# Mutations in a minibinder designed against protein ninG

The target is protein ninG from an uncultured Caudovirales phage.

Target sequence: MTLKPLPKVLEQTQKVFNAYVRKRDEGETCISCGSNSANQAGHYFPVKGFSSLRYNEQNVNLQCASCNMYKYGNQAMYRIGLVRKIGEDAVKNLERQAVNDRVKKWTRPELYEIINRYKNGETK

Starting binder sequence: SPEEVFDALMDLGGPEAQKKAVKVLSKELSEDKIIAYVKDYGRSQGQDSDEIKPMVKAVKEILKELQ

All structures and effects described here come from computational prediction, not from measurement.

## S44D

The S44D mutant looks about equal to the starting design in predicted binding. Binder Ser44, in helix 3, forms backbone hydrogen bonds with target Val47 and Lys48 and packs against Lys48. Aspartate keeps these contacts and adds a salt bridge to the lysine. Elsewhere, binder Gln47 gains a hydrogen bond to the backbone of target Asn68, while binder Gly14 loses its backbone bond to target Tyr70, so the changes may cancel. The starting design remains the reference, the best design so far.

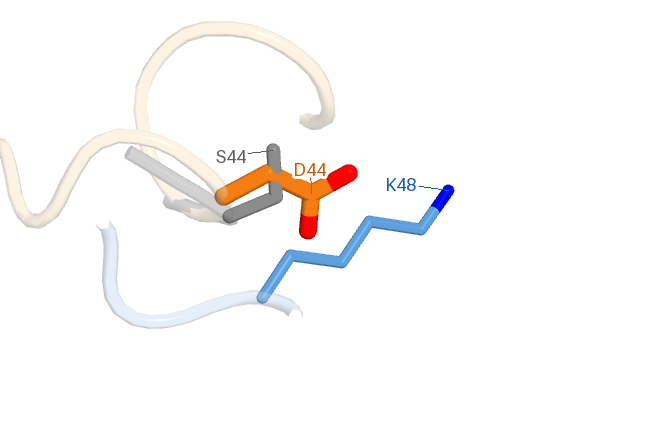
S44D beside target Lys48, with the old side chain in gray, the new one in orange and target residues in blue. Only one of the repeated predictions is pictured each time, with dashes for its possible hydrogen bonds; the text follows the consensus of the predictions, so the two can differ.

## Q47M

Owing to Q47M, the complex is predicted to strengthen. Binder Gln47, in the loop between helices 3 and 4, only grazes target Asn18 and Asn68, whereas methionine packs against Asn68. A flexible, nonpolar side chain can settle on this surface without needing hydrogen-bond partners, which probably outweighs the lost packing between binder Glu51 and target Ala41. This variant becomes the reference.

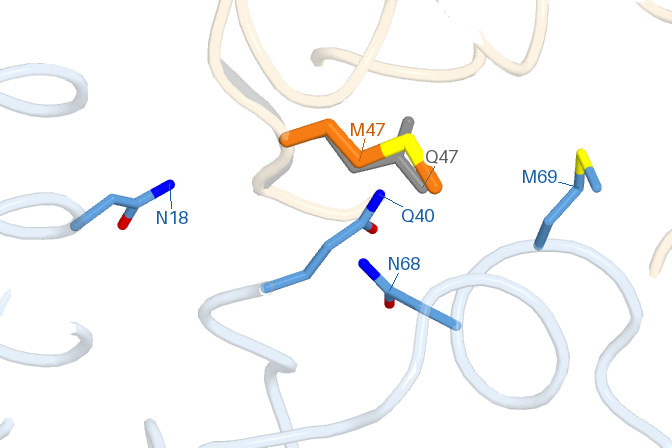
Q47M with target Asn18, Gln40, Asn68 and Met69.

## P15E

When P15E is introduced into the reference, predicted binding is essentially unchanged. Binder Pro15, in helix 2, lightly brushes target Tyr70. Glutamate packs against that tyrosine, and binder Glu51 regains its contact with target Ala41. These additions apparently count for little, and Pro15 stays.

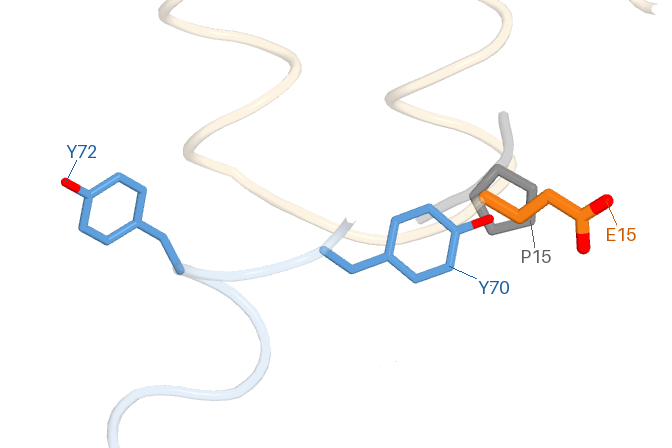
P15E with target Tyr70 and Tyr72.

## M47T

With M47T present, the binder's hold is expected to loosen greatly. Threonine gives up methionine's packing on target Asn68 and only skims Asn18 and Asn68. Binder Glu51 also loses its hydrogen bond to target Asn18, although binder Asp11 gains a backbone bond to target Gly73. Short, branched threonine probably lacks the reach needed here; glutamine has the length but is more polar than methionine and also packs poorly. Met47 is retained.

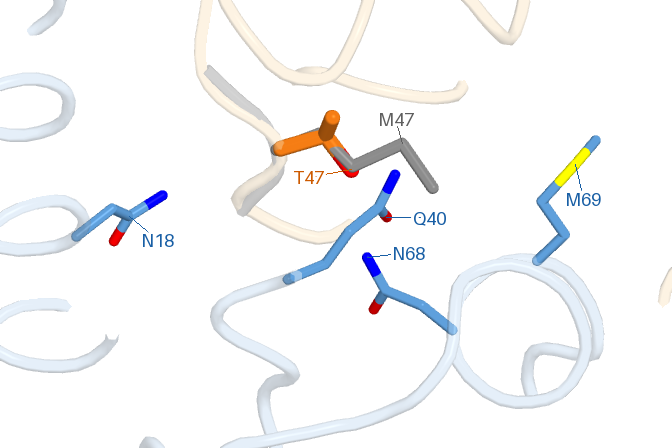
M47T with target Asn18, Gln40, Asn68 and Met69.

## E51D

With E51D, predicted binding holds steady. Binder Glu51, in helix 4, forms a salt bridge with target Arg22, packs on Gln40, and hydrogen-bonds to Asn18 and the backbone of Ala41. The shorter aspartate keeps all but the Asn18 bond, and binder Ser49 gains a hydrogen bond to target Lys15. The carboxylate seems to matter more than its exact reach. The reference keeps Glu51.

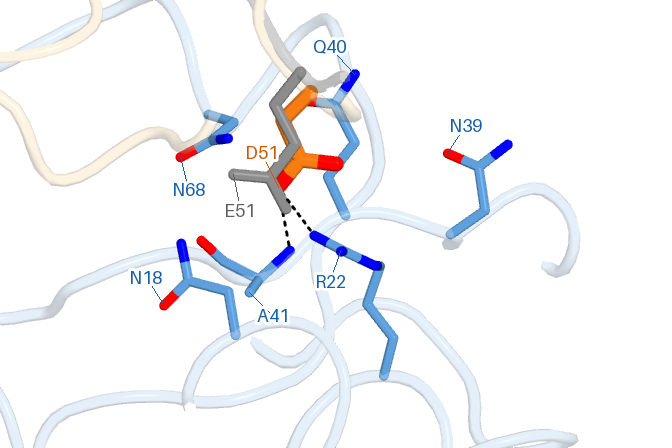
E51D with target Asn18, Arg22, Gln40 and Ala41.

## E51Y

The E51Y mutant looks like a large step backward in predicted binding. The model cannot place this variant on the target with confidence, so its contacts are unknown. Tyrosine is bulky and uncharged, and presumably cannot replace glutamate's salt bridge to target Arg22. The mutation is discarded.

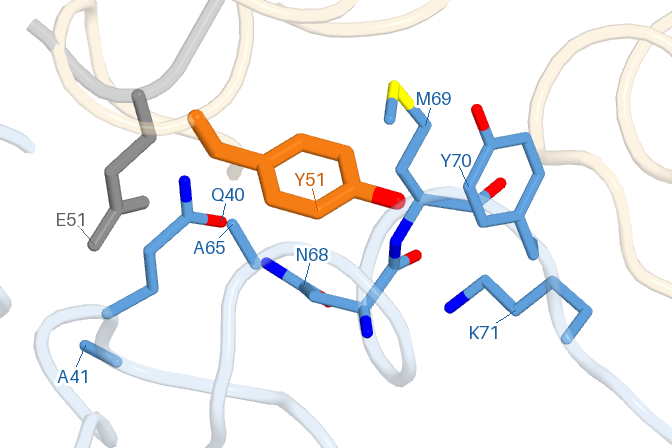
E51Y laid onto the reference pose, with target residues including Gln40, Ala41, Asn68 and Met69.

## E51K

Owing to E51K, the modelled complex weakens sharply. No reliable binding arrangement emerges. Lysine would put a positive charge where glutamate pairs with target Arg22, and it cannot accept the hydrogen bonds that glutamate takes from target Asn18 and Ala41. Glu51 stays.

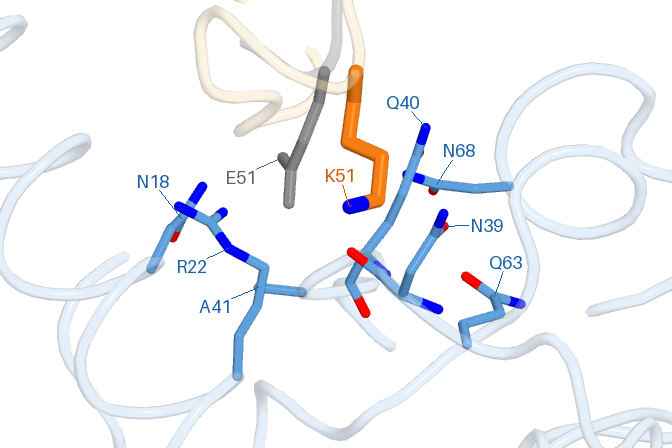
E51K laid onto the reference pose, with target residues including Asn18, Arg22, Gln40 and Ala41.

## E51W

When E51W enters the reference, predicted binding is much weakened. The binder's placement is again uncertain. Tryptophan removes the charge that complements target Arg22, and its rigid ring system may also crowd target Gln40 and Ala41. It is not carried forward.

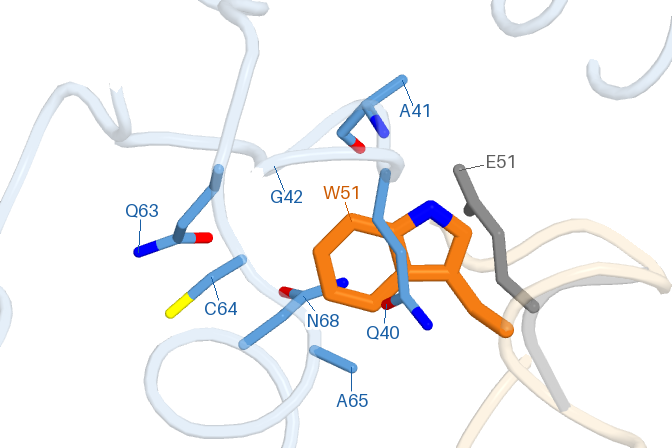
E51W superimposed on the reference pose, with target residues including Gln40, Ala41, Gln63 and Asn68.

## P54L

With P54L in place, the binder's hold is predicted to loosen. Proline and leucine at this helix 4 position both make only marginal contact with target Gln40. Binder Met10 and Tyr41 gain packing on target Met69, while binder Asp48 loses its hydrogen bond to target Asn18. These shifts do not clearly explain the decline, though proline's rigidity may help shape the start of the helix. Pro54 is kept.

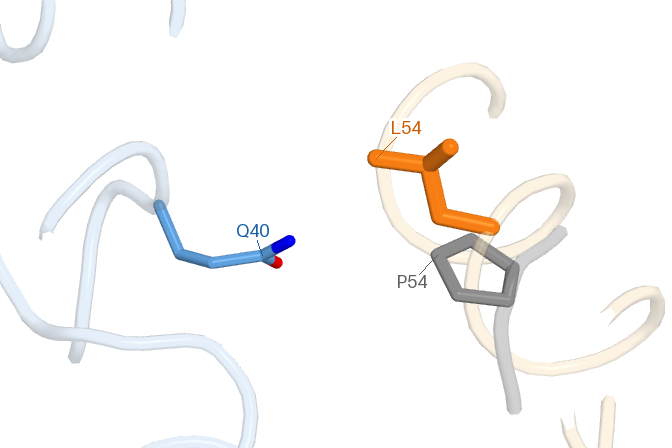
P54L beside target Gln40.

## D50T

With D50T, computed binding stays about level. Binder Asp50, in helix 4, lies at the fringe of target Lys15 and Arg22, as does threonine, and binder Glu51 picks up packing on target Ala41. Unlike its neighbour Glu51, this acid forms no salt bridge, which may be why its charge is dispensable. The reference is unchanged.

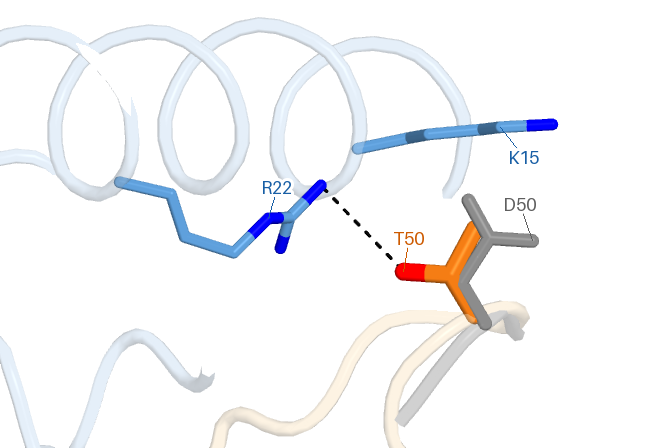
D50T with target Lys15 and Arg22.

## G46L

The G46L mutant looks far worse than the reference in predicted binding. Binder Gly46, in the loop after helix 3, hydrogen-bonds through its backbone to target Asn18 and His43. The leucine variant has no dependable modelled position on the target. Glycine probably permits a close approach, or a backbone turn, that a bulky side chain prevents. Gly46 remains.

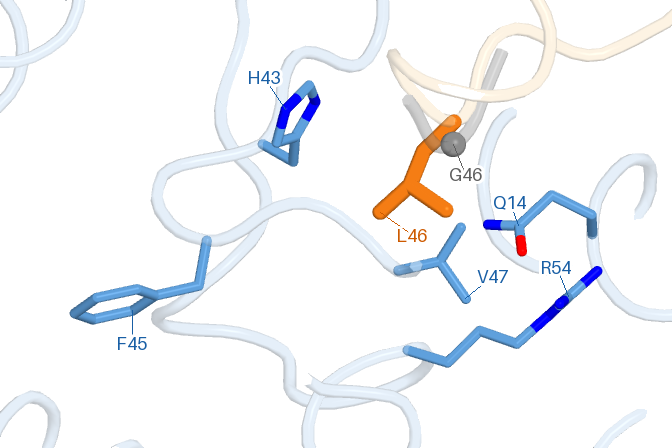
G46L with target Gln14, His43, Phe45, Val47 and Arg54.

## P15S

After P15S, the complex is predicted to stay about as stable as before. Proline's faint contact with target Tyr70 gives way to a serine with no consistent target contact, while binder Arg43 gains packing on target Glu11. Since neither more contact from glutamate nor less from serine matters, binder position 15 appears to contribute little. Serine is not adopted.

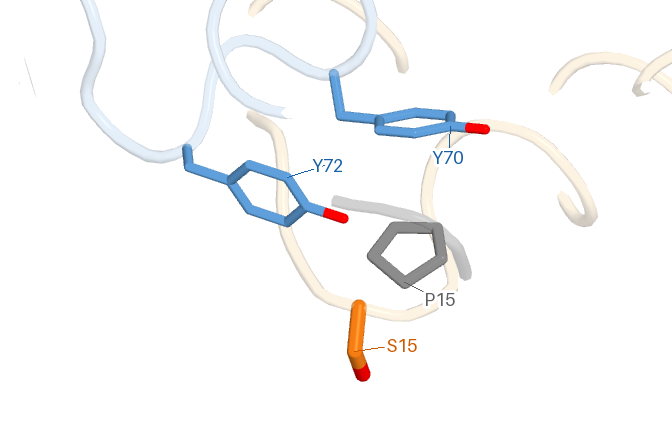
P15S with target Tyr70 and Tyr72.

## M55Y

When M55Y is made in the reference, modelled binding hardly changes. Methionine and tyrosine at this helix 4 position both pack on target Met69, suggesting that either large side chain can cover it. Binder Arg43 gains packing on target Glu11, and binder Glu51 adds a backbone hydrogen bond to target Gln40 and packing on Ala41. Binder Asp48 loses its bond to target Asn18. Met55 is retained.

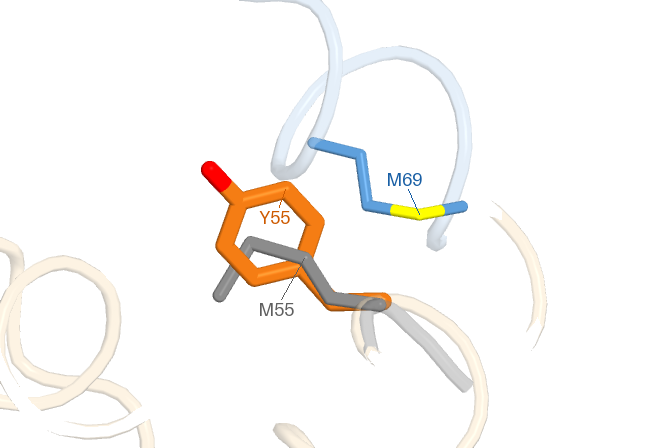
M55Y beside target Met69.

## E51L

With E51L present, the binder's hold is expected to loosen severely. The prediction settles on no trustworthy complex. Leucine is close to glutamate in size but cannot form its salt bridge to target Arg22 or its side-chain hydrogen bonds. Because aspartate alone is tolerated among the replacements, the missing carboxylate is a likelier common cause than bulk. Glu51 stays.

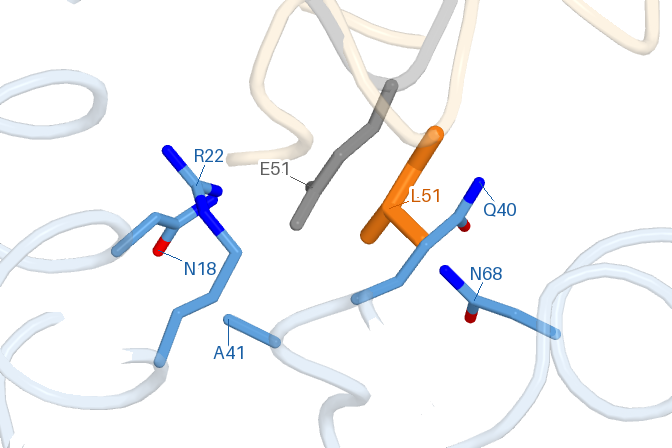
E51L laid onto the reference pose, with target Asn18, Arg22, Gln40, Ala41 and Asn68.

## R43H

With R43H, predicted binding holds about even. Binder Arg43, in helix 3, forms a salt bridge with target Glu11, and histidine packs against that residue instead. The ion pair may be worth little, as is common when water competes for the charges, or the packing may compensate. Arg43 is kept.

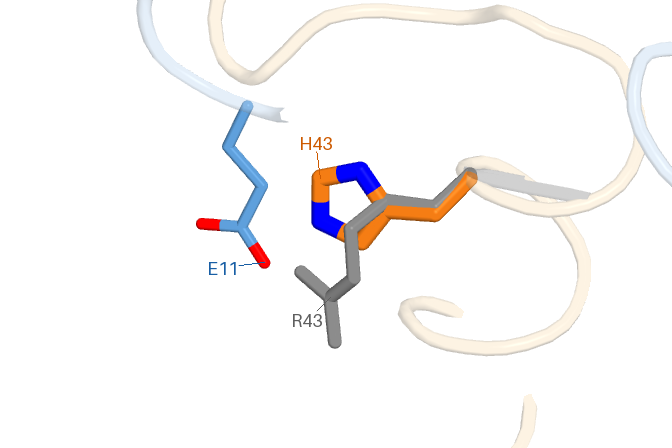
R43H beside target Glu11.

## Q18F

The Q18F mutant looks like an improvement in predicted binding. Binder Gln18, in helix 2, packs on target Tyr70 alone, whereas phenylalanine covers both Met69 and Tyr70. An aromatic ring suits these largely nonpolar side chains and probably shields more of them from water.

Binder Arg43 also gains packing on target Glu11, binder Glu51 adds a backbone bond to target Gln40 and packing on Ala41, and binder Asp48 loses its bond to target Asn18. The same shifts accompany M55Y without benefit, which points to the ring itself as the source of the gain. This variant becomes the reference.

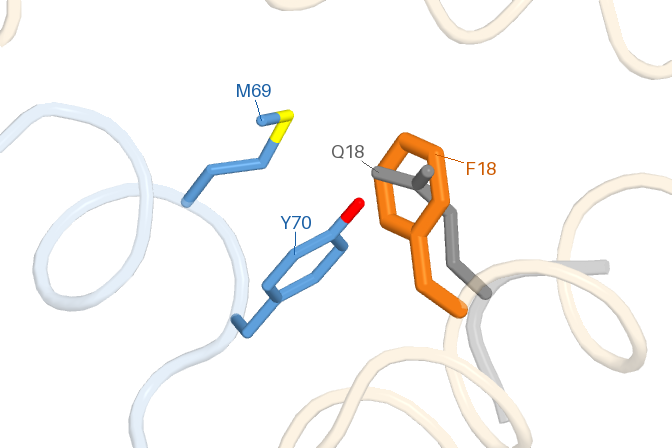
Q18F with target Met69 and Tyr70.

## P15E

With P15E added to the new reference, the complex is predicted to hold much as before. Binder Pro15 now packs on both target Tyr70 and Tyr72, while glutamate reaches only Tyr70. The position appears tolerant even with Phe18 nearby, and proline is retained.

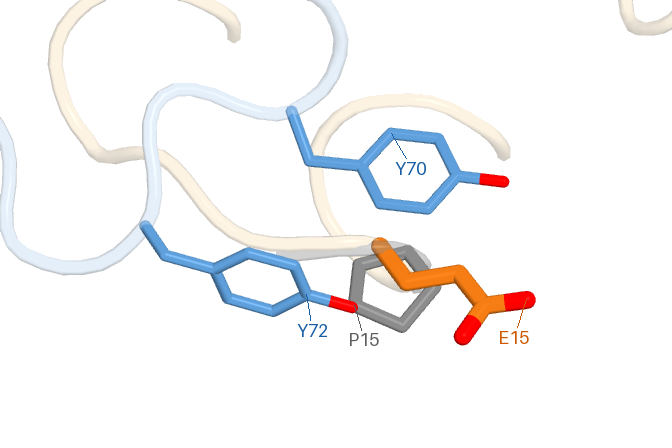
P15E in the Phe18 binder, with target Tyr70 and Tyr72.

## Final design and target preferences

The best design carries Q47M and Q18F. Its predicted binding is far better than that of the starting design, and its interface is modelled with confidence.

Final binder sequence: SPEEVFDALMDLGGPEAFKKAVKVLSKELSEDKIIAYVKDYGRSQGMDSDEIKPMVKAVKEILKELQ

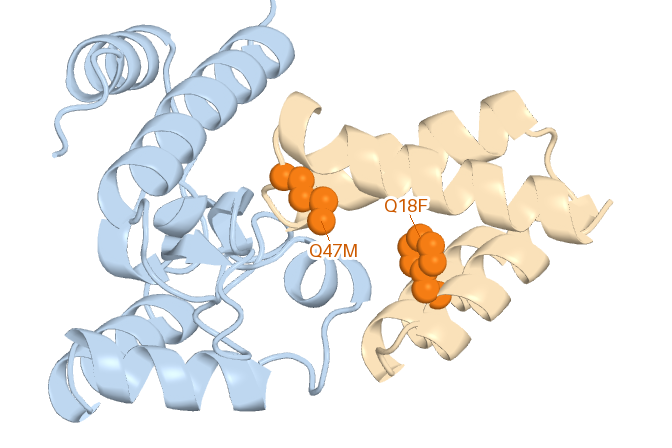
The whole final complex, with the target in pale blue, the binder in pale orange and the side chains that differ from the start as orange spheres.

The predictions favor a binder that combines a polar anchor with nonpolar packing. The anchor is an acid at binder position 51, either glutamate or aspartate, paired with target Arg22 and hydrogen-bonded to the backbone of Ala41. Binder Asp48 also pairs with Arg22, though it was never varied. Glycine is favored at binder position 46, where the backbone meets target Asn18 and His43, and further backbone bonds join binder Ser44 to target Val47 and Lys48, and binder Gly14 to target Tyr70.

For packing, the predictions favor a long nonpolar side chain at binder position 47 against target Asn68, an aromatic ring at 18 across target Met69 and Tyr70, and methionine or tyrosine at 55 against Met69. Binder positions 15, 43, 44 and 50 accept the substitutions tried, without gain. The changes to avoid are a nonpolar, aromatic or positive residue at 51, bulk at 46, a short branched residue at 47 and, less severely, leucine in place of Pro54.